User: What is the target, and where does the binder sit on it?

Expert: It is nuclear receptor 2C2-associated protein from a fungus of uncertain classification, possibly just one domain of it. The site consists mostly of loops, with a few helix and strand residues, and mixes aromatic, polar and charged side chains.

User: Here is the target sequence: MTSLINPDTRIKVSSVLNRDTVNFGKQHLIDGNEETCWNSEQGLPQHILIDFPSTVSVSGIAITFQGGFAGKKCQVLGSLDSSPNDYSVQISTLYPEDISSTQTFTFDPTEGIKRLKIVFEESTDFYGRITVYKLDILGNTI

And this is the starting design, a 67-residue minibinder: SRREMLLAAIAIVEGHIEDLGKKIERLKVKLAKSKKSDAKKIQAAIGRKSTNYGFYIQDLNRLLAQL

Predicted starting complex, target first:
Amino acid sequence: MTSLINPDTRIKVSSVLNRDTVNFGKQHLIDGNEETCWNSEQGLPQHILIDFPSTVSVSGIAITFQGGFAGKKCQVLGSLDSSPNDYSVQISTLYPEDISSTQTFTFDPTEGIKRLKIVFEESTDFYGRITVYKLDILGNTI
Amino acid sequence: SRREMLLAAIAIVEGHIEDLGKKIERLKVKLAKSKKSDAKKIQAAIGRKSTNYGFYIQDLNRLLAQL
């Protein structure tokens, strides 16, 4: 089980606070800088999309929130290479804690995943804001 | 009780304010000692943390108004 994040991985997010991509954009999820983060707009749901360069086996997620702005309930969905925009593969439901340390979730491997969608359905923030310092996807290349 | 639930929520937010406030202060000290080449990066980090700090203050004020 290794990191599936590499230079060829593409990431998109549902929103960026004040559209300020320099300070709060998607690149901060994987830039390896603990001082930078993605901040969403207010309102739920929010999401992250991950596009892998080839199909993978997904078996875990490591995520670091800002306490107070944690995704309290998350759906992990996937798509197959034959239909990469159809996130019909239900992988896991996560219930992260409201803490600022890295939380790692492991689950049974799901094979043949081309893209991953993480949907934040609930936030510990009253206004539905999400702040993520780091995201890693764990599994194996096929 | 309702009051006890509010006081517990306030304590959580106050903890977040204290923790983030300390990080901001450490960055301000680092900025004052920084080389010109590092200053812009440190100012940006302060700016990002100050945004989340402001959100905590907003949350705290909302909770205090409900006591």

How should I read the results?

Expert: All structures and binding effects here are computed by evaluating modelled interfaces, and none is measured. Each candidate mutates the binder and is compared with the baseline, the best design up to that point.

User: What happens with H16N and Q58E together? H16, in the binder's first helix, rests on target G67. Q58, in the second, lies against target Y127 and hydrogen-bonds to R129.

Expert: The pair underperforms in silico and is dropped. The candidate cannot be placed reliably on the target, so its contacts are unknown and neither mutation can be singled out.

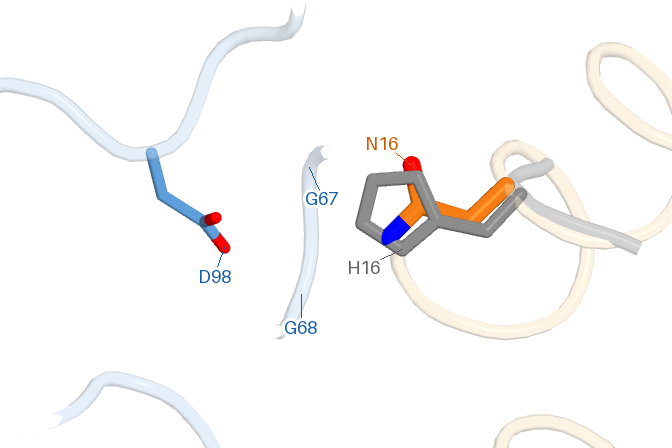
H16N near target G67, G68 and D98, with the old side chain gray, the new one orange and target residues blue. Throughout, dashed lines are the polar contacts of just the one model drawn; only those that persist from model to model count as bonds in the text.

User: What about S34A? This loop serine has no lasting contact with the target.

Expert: Predicted binding is essentially unchanged, so S34 stays. Alanine also makes no contact. A hydrogen bond appears between binder H16 and target D98, without evident benefit.

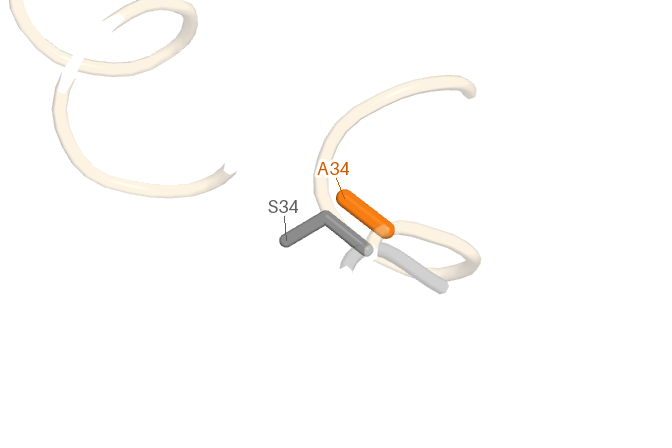
S34A, with no target residue near enough to draw.

User: And D59N, in the second helix? D59 forms a salt bridge with target R129 and sits close to target D125, another negative charge.

Expert: This is predicted to boost binding greatly, and it becomes the baseline. N59 hydrogen-bonds to both D125 and R129 and leans on target F126. The neutral amide probably relieves repulsion from D125 and can donate a hydrogen bond to it, which seems to outweigh losing the salt bridge.

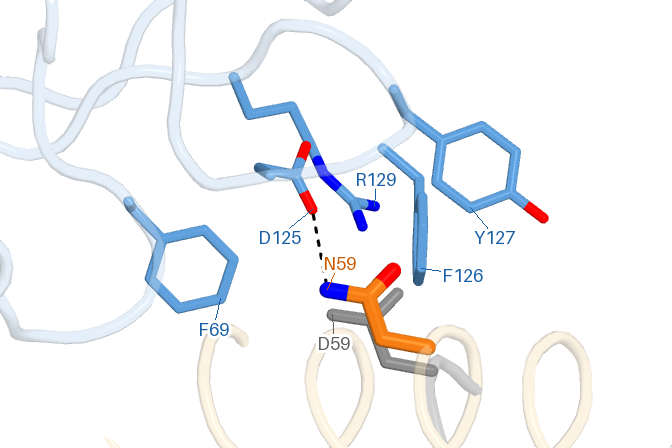
D59N among target D125, F126 and R129.

User: How does K41R fare? K41, in the second helix, only grazes target N33.

Expert: It performs on a par with the baseline in silico and is not kept. Arginine just brushes target E35, presumably too lightly to matter.

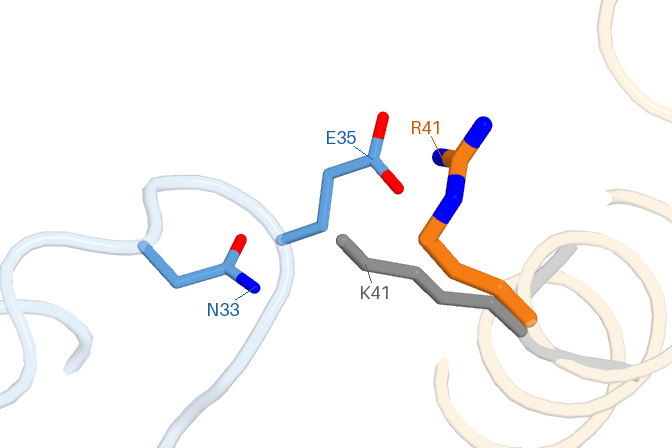
K41R near target N33 and E35.

User: What if N59F puts a ring where asparagine bonds to target D125 and R129 and touches F126?

Expert: Predicted binding diminishes sharply, so N59 remains. No dependable binding arrangement emerges. Phenylalanine cannot make those hydrogen bonds and may be too bulky between the two charged residues.

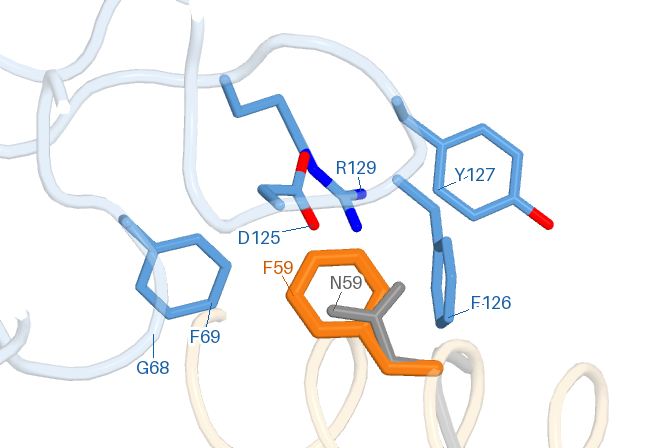
N59F laid onto the earlier design's pose, near target D125, F126 and R129.

User: What does H16Y do on its own, where histidine rests on target G67?

Expert: It outperforms the baseline in silico and is carried forward. Y16 covers target G67 and G68 and hydrogen-bonds to both the side chain and backbone of D98. Glycines leave the backbone exposed, which likely suits a flat ring with a polar group that can reach D98.

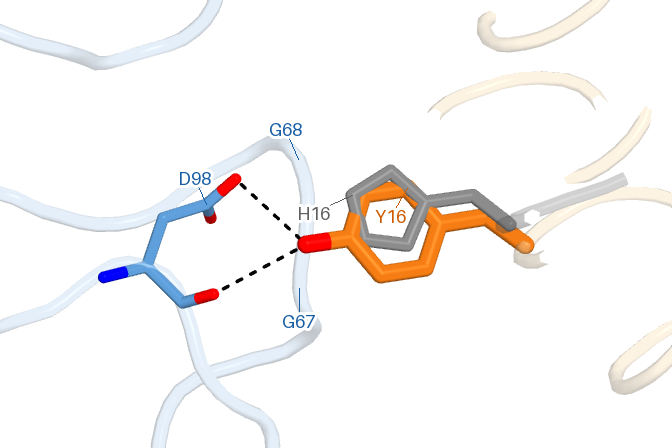
H16Y beside target G67, G68 and D98.

User: Suppose Y16H reverses that, alongside Y56L in the second helix. Y16 has those contacts, while Y56 lies on target G67 and F69 and hydrogen-bonds to Q66 and the G67 backbone.

Expert: The combination is predicted to boost binding and becomes the baseline. L56 touches only target F69. H16 now nestles against G67, G68 and D98, hydrogen-bonding to D98 and the G68 backbone. Binder L20 also meets target Q66, and binder K49 bonds to target Y133.

Only Y56L separates this candidate from the earlier D59N baseline, so leucine appears to be an improvement when H16 is present. Its smaller size may let neighboring residues settle closer to the target.

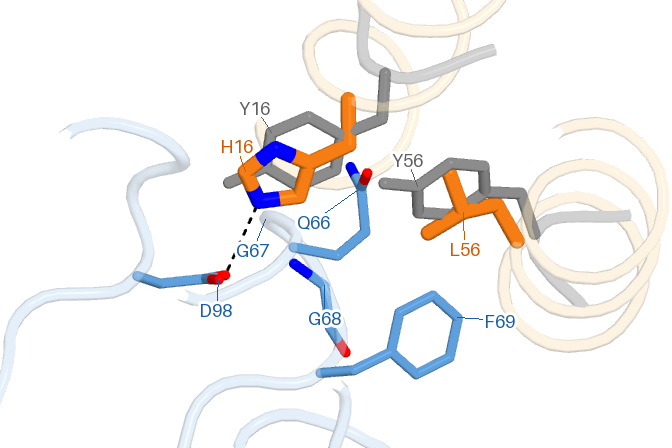
Y16H and Y56L with target Q66, G67, G68, F69 and D98.

User: How about L56A with L63S? These second-helix leucines press on target F69 and F126, respectively.

Expert: Together they underperform in silico, and both leucines stay. A56 scarcely reaches F69, and S63 has no stable contact. Reduced hydrophobic packing is the likely cost, though its split between the two positions is unknown.

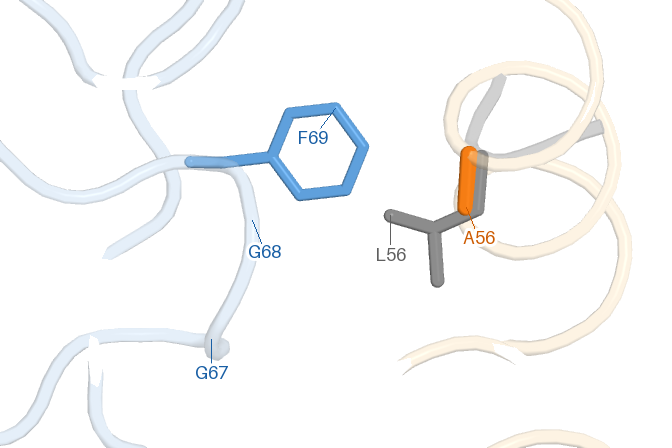
L56A near target G67, G68 and F69.

User: Does R26K matter? R26, in the first helix, makes no consistent target contact.

Expert: It leaves predicted binding about level and is not adopted. Lysine keeps the charge and likewise stays clear of the target.

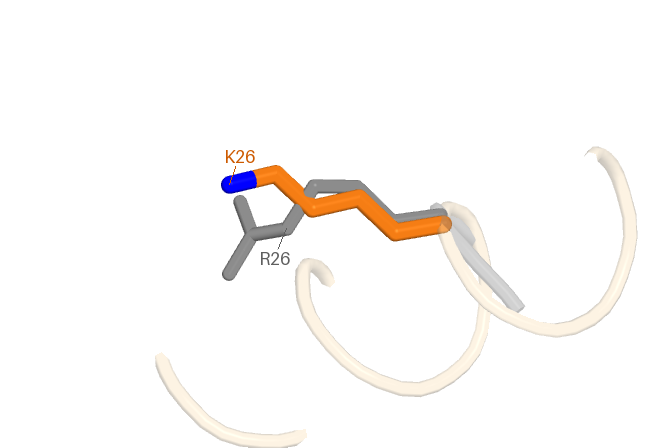
R26K, with no target residue within drawing range.

User: And A11K with E25A? Both are first-helix positions without regular target contacts.

Expert: The candidate matches the baseline in silico and is set aside. Neither new residue engages the target, which may be why the added positive charge has so little effect.

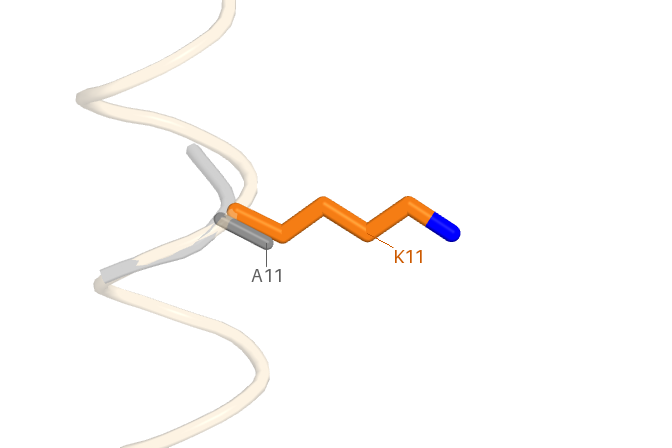
A11K, with no target residue close enough to show.

User: What about N52H? In the second helix, N52 hydrogen-bonds to target N39 and sits against F69.

Expert: Binding is predicted to hold roughly steady, so N52 stays. Histidine preserves both contacts and adds one with target T131, while binder L20 loses touch with target Q66. The gain and loss may offset each other.

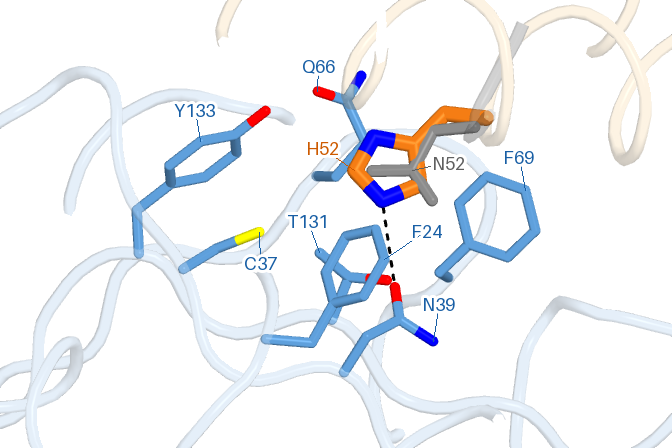
N52H among target N39, Q66, F69 and T131.

User: What comes of N59G? In the current baseline, N59 bonds to target D125 and touches F126.

Expert: Glycine is predicted to diminish binding and is rejected. It holds no target contact, and binder L63 also parts from F126. Merely lacking a negative charge seems insufficient here: the amide's own contacts probably help, and glycine may also loosen the helix.

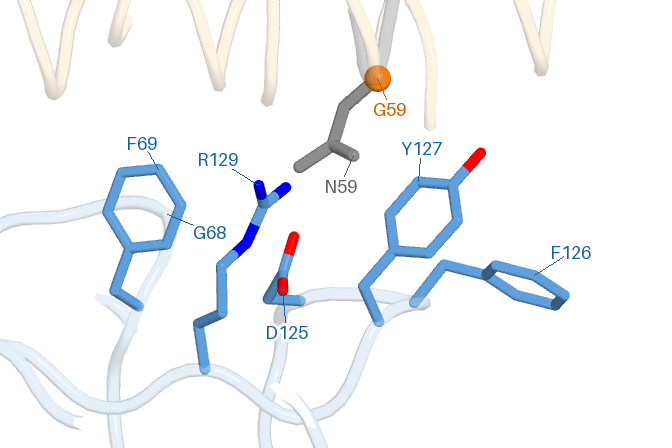
N59G near target D125, F126 and R129.

User: Consider F55E with R62V, both in the second helix. F55 fits against target L17, F69 and R129, and R62 lies along F126.

Expert: This candidate underperforms badly in silico and is discarded. The binder adopts a different pose, in which neither new residue keeps a target contact. A charge may be ill suited to the largely hydrophobic spot F55 occupies, and valine may be too short for F126, but their effects cannot be separated.

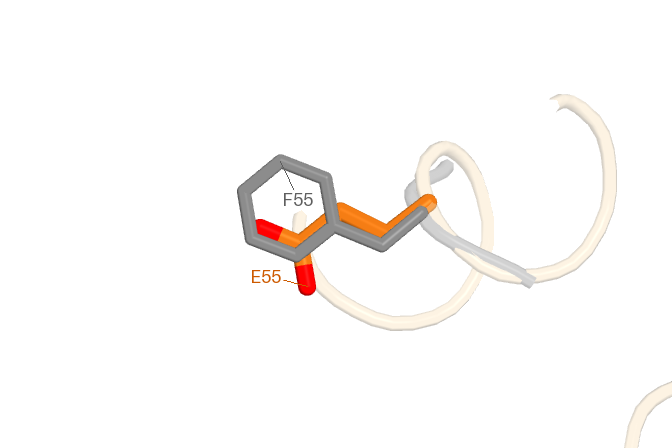
F55E with the old binder laid onto the new pose, and no target residue near enough to draw.

User: How does L20Y do? L20, in the first helix, leans on target Q66.

Expert: Predicted binding diminishes, so leucine is retained. Y20 still touches Q66 and hydrogen-bonds to it and to target Y133, while binder N52 gains a bond to target T131. These contacts do not explain the decline, a reminder that extra hydrogen bonds need not improve a design.

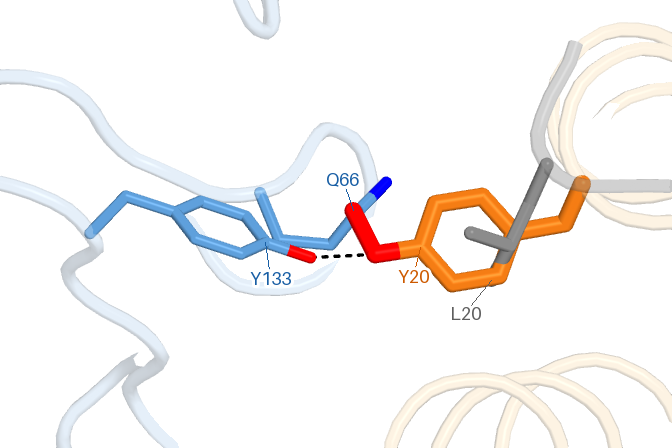
L20Y beside target Q66 and Y133.

User: And E25A with Q43K? They lie in the first and second helices, neither in sustained contact with the target.

Expert: There is no appreciable change in silico, and the baseline stands. Both replacements remain out of contact, so these positions seem to contribute little to the interface.

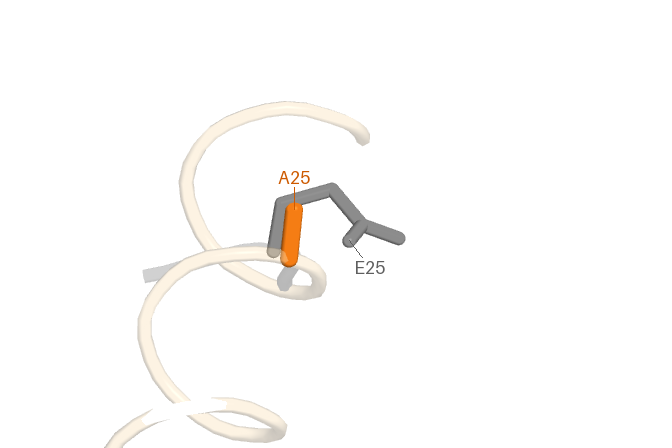
E25A, with no target residue nearby to draw.

User: What about F55N alone, replacing the ring that meets target L17, F69 and R129?

Expert: It underperforms in silico, and F55 stays. N55 still touches F69 and R129 and adds a hydrogen bond to R129, but no longer reaches L17. Binder N52 also loses its contact with F69. One polar bond apparently cannot replace the ring's broad hydrophobic surface.

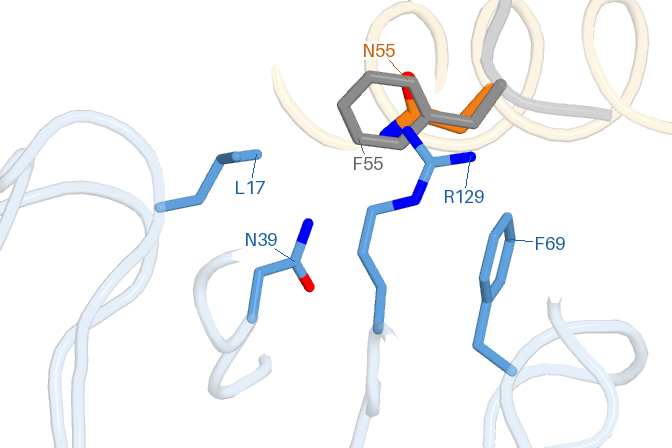
N55 in place of F55, the F55N mutation, among target L17, F69 and R129.

User: What does N52D change, given asparagine's bond to target N39 and its contact with F69?

Expert: Predicted binding is much the same, and the mutation is not taken up. D52 keeps both interactions, touches target Q66 and T131, and hydrogen-bonds to T131. Asparagine, histidine and aspartate all bond to N39 and touch F69, which may be what matters here.

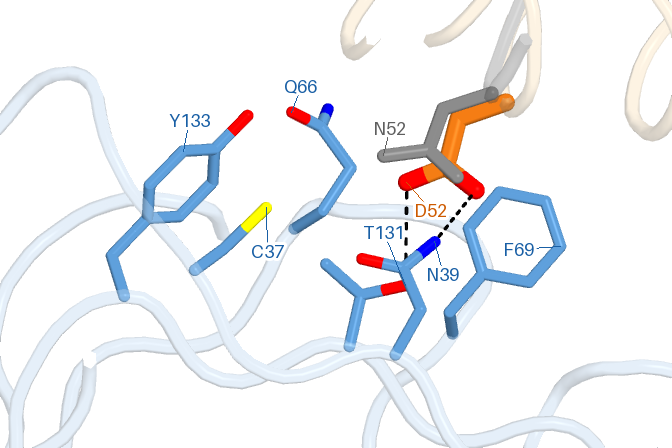
N52D among target N39, Q66, F69 and T131.

User: How about L20R with N59P? L20 contacts target Q66, and N59 engages target D125 and F126.

Expert: The pair is predicted to diminish binding severely and is dropped. The model finds no trustworthy placement for the binder. Proline lacks the amide side chain and could distort the second helix, but arginine may share the blame.

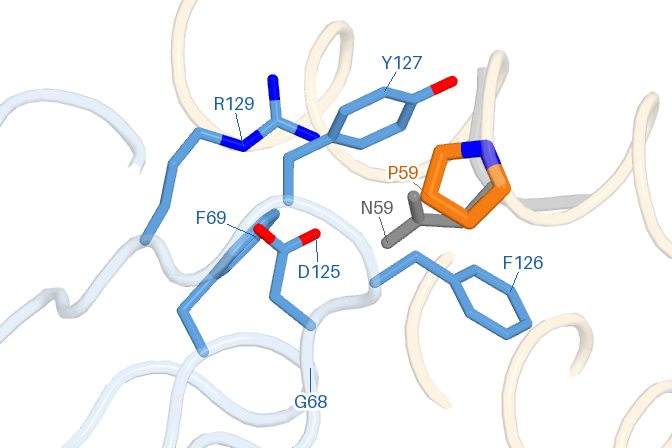
N59P laid onto the earlier design's pose, near target D125, F126 and R129.

User: And R48T with L56Y? R48, in the second helix, lies against target N23 and F24 and hydrogen-bonds to the E35 backbone. L56 touches target F69.

Expert: The candidate underperforms in silico, so neither mutation is kept. T48 still meets N23 and F24 but loses the E35 bond. Y56 regains its original contacts, and binder N59 bonds to target R129 again, yet binder H16 no longer packs against target G68 or D98. That fits the idea that tyrosine at 56 hinders H16, although R48T may contribute too.

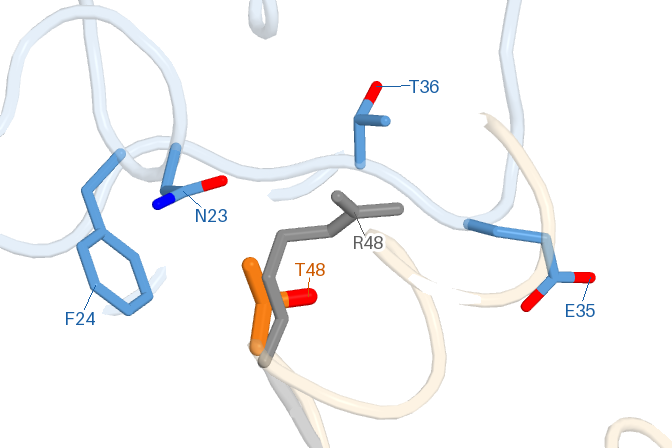
R48T near target N23, F24 and E35.

User: Which design comes out best overall?

Expert: The one carrying Y56L and D59N, with histidine back at 16. It far outperforms the start in silico, and its interface is predicted with confidence.

Its sequence is: SRREMLLAAIAIVEGHIEDLGKKIERLKVKLAKSKKSDAKKIQAAIGRKSTNYGFLIQNLNRLLAQL

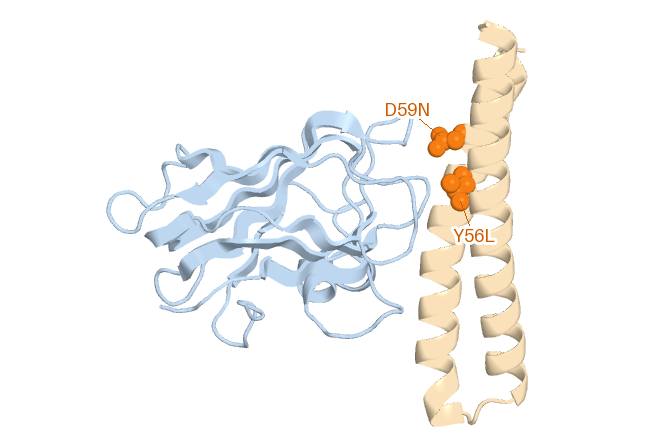
The final complex, with the target pale blue, the binder pale orange and the side chains that differ from the start as orange spheres.

User: So what does this target want from a binder?

Expert: The predictions favor an interface carried mainly by the second helix. Position 59 does best with a neutral amide that bonds to target D125 and touches F126. Position 55 favors a large hydrophobic ring against target L17, F69 and R129, and 56 a medium-sized hydrophobic side chain on F69. Position 52 accepts several polar residues that bond to target N39.

Around these, binder R48 and T51 cover target F24, binder K49 engages target E35 and Y133, binder Q58 meets target Y127 and R129, and binder R62 and L63 lie on target F126. None of those is tested alone, so their individual importance is uncertain. On the first helix, the predictions favor a ring with a polar group at 16, facing target G67, G68 and D98, and leucine over tyrosine at 20.

They argue against aspartate, phenylalanine or glycine at 59, and probably proline, as well as a polar replacement at 55 or tyrosine at 56 alongside H16. Mutations away from the interface offer little, and so do extra hydrogen bonds that come at the expense of hydrophobic packing.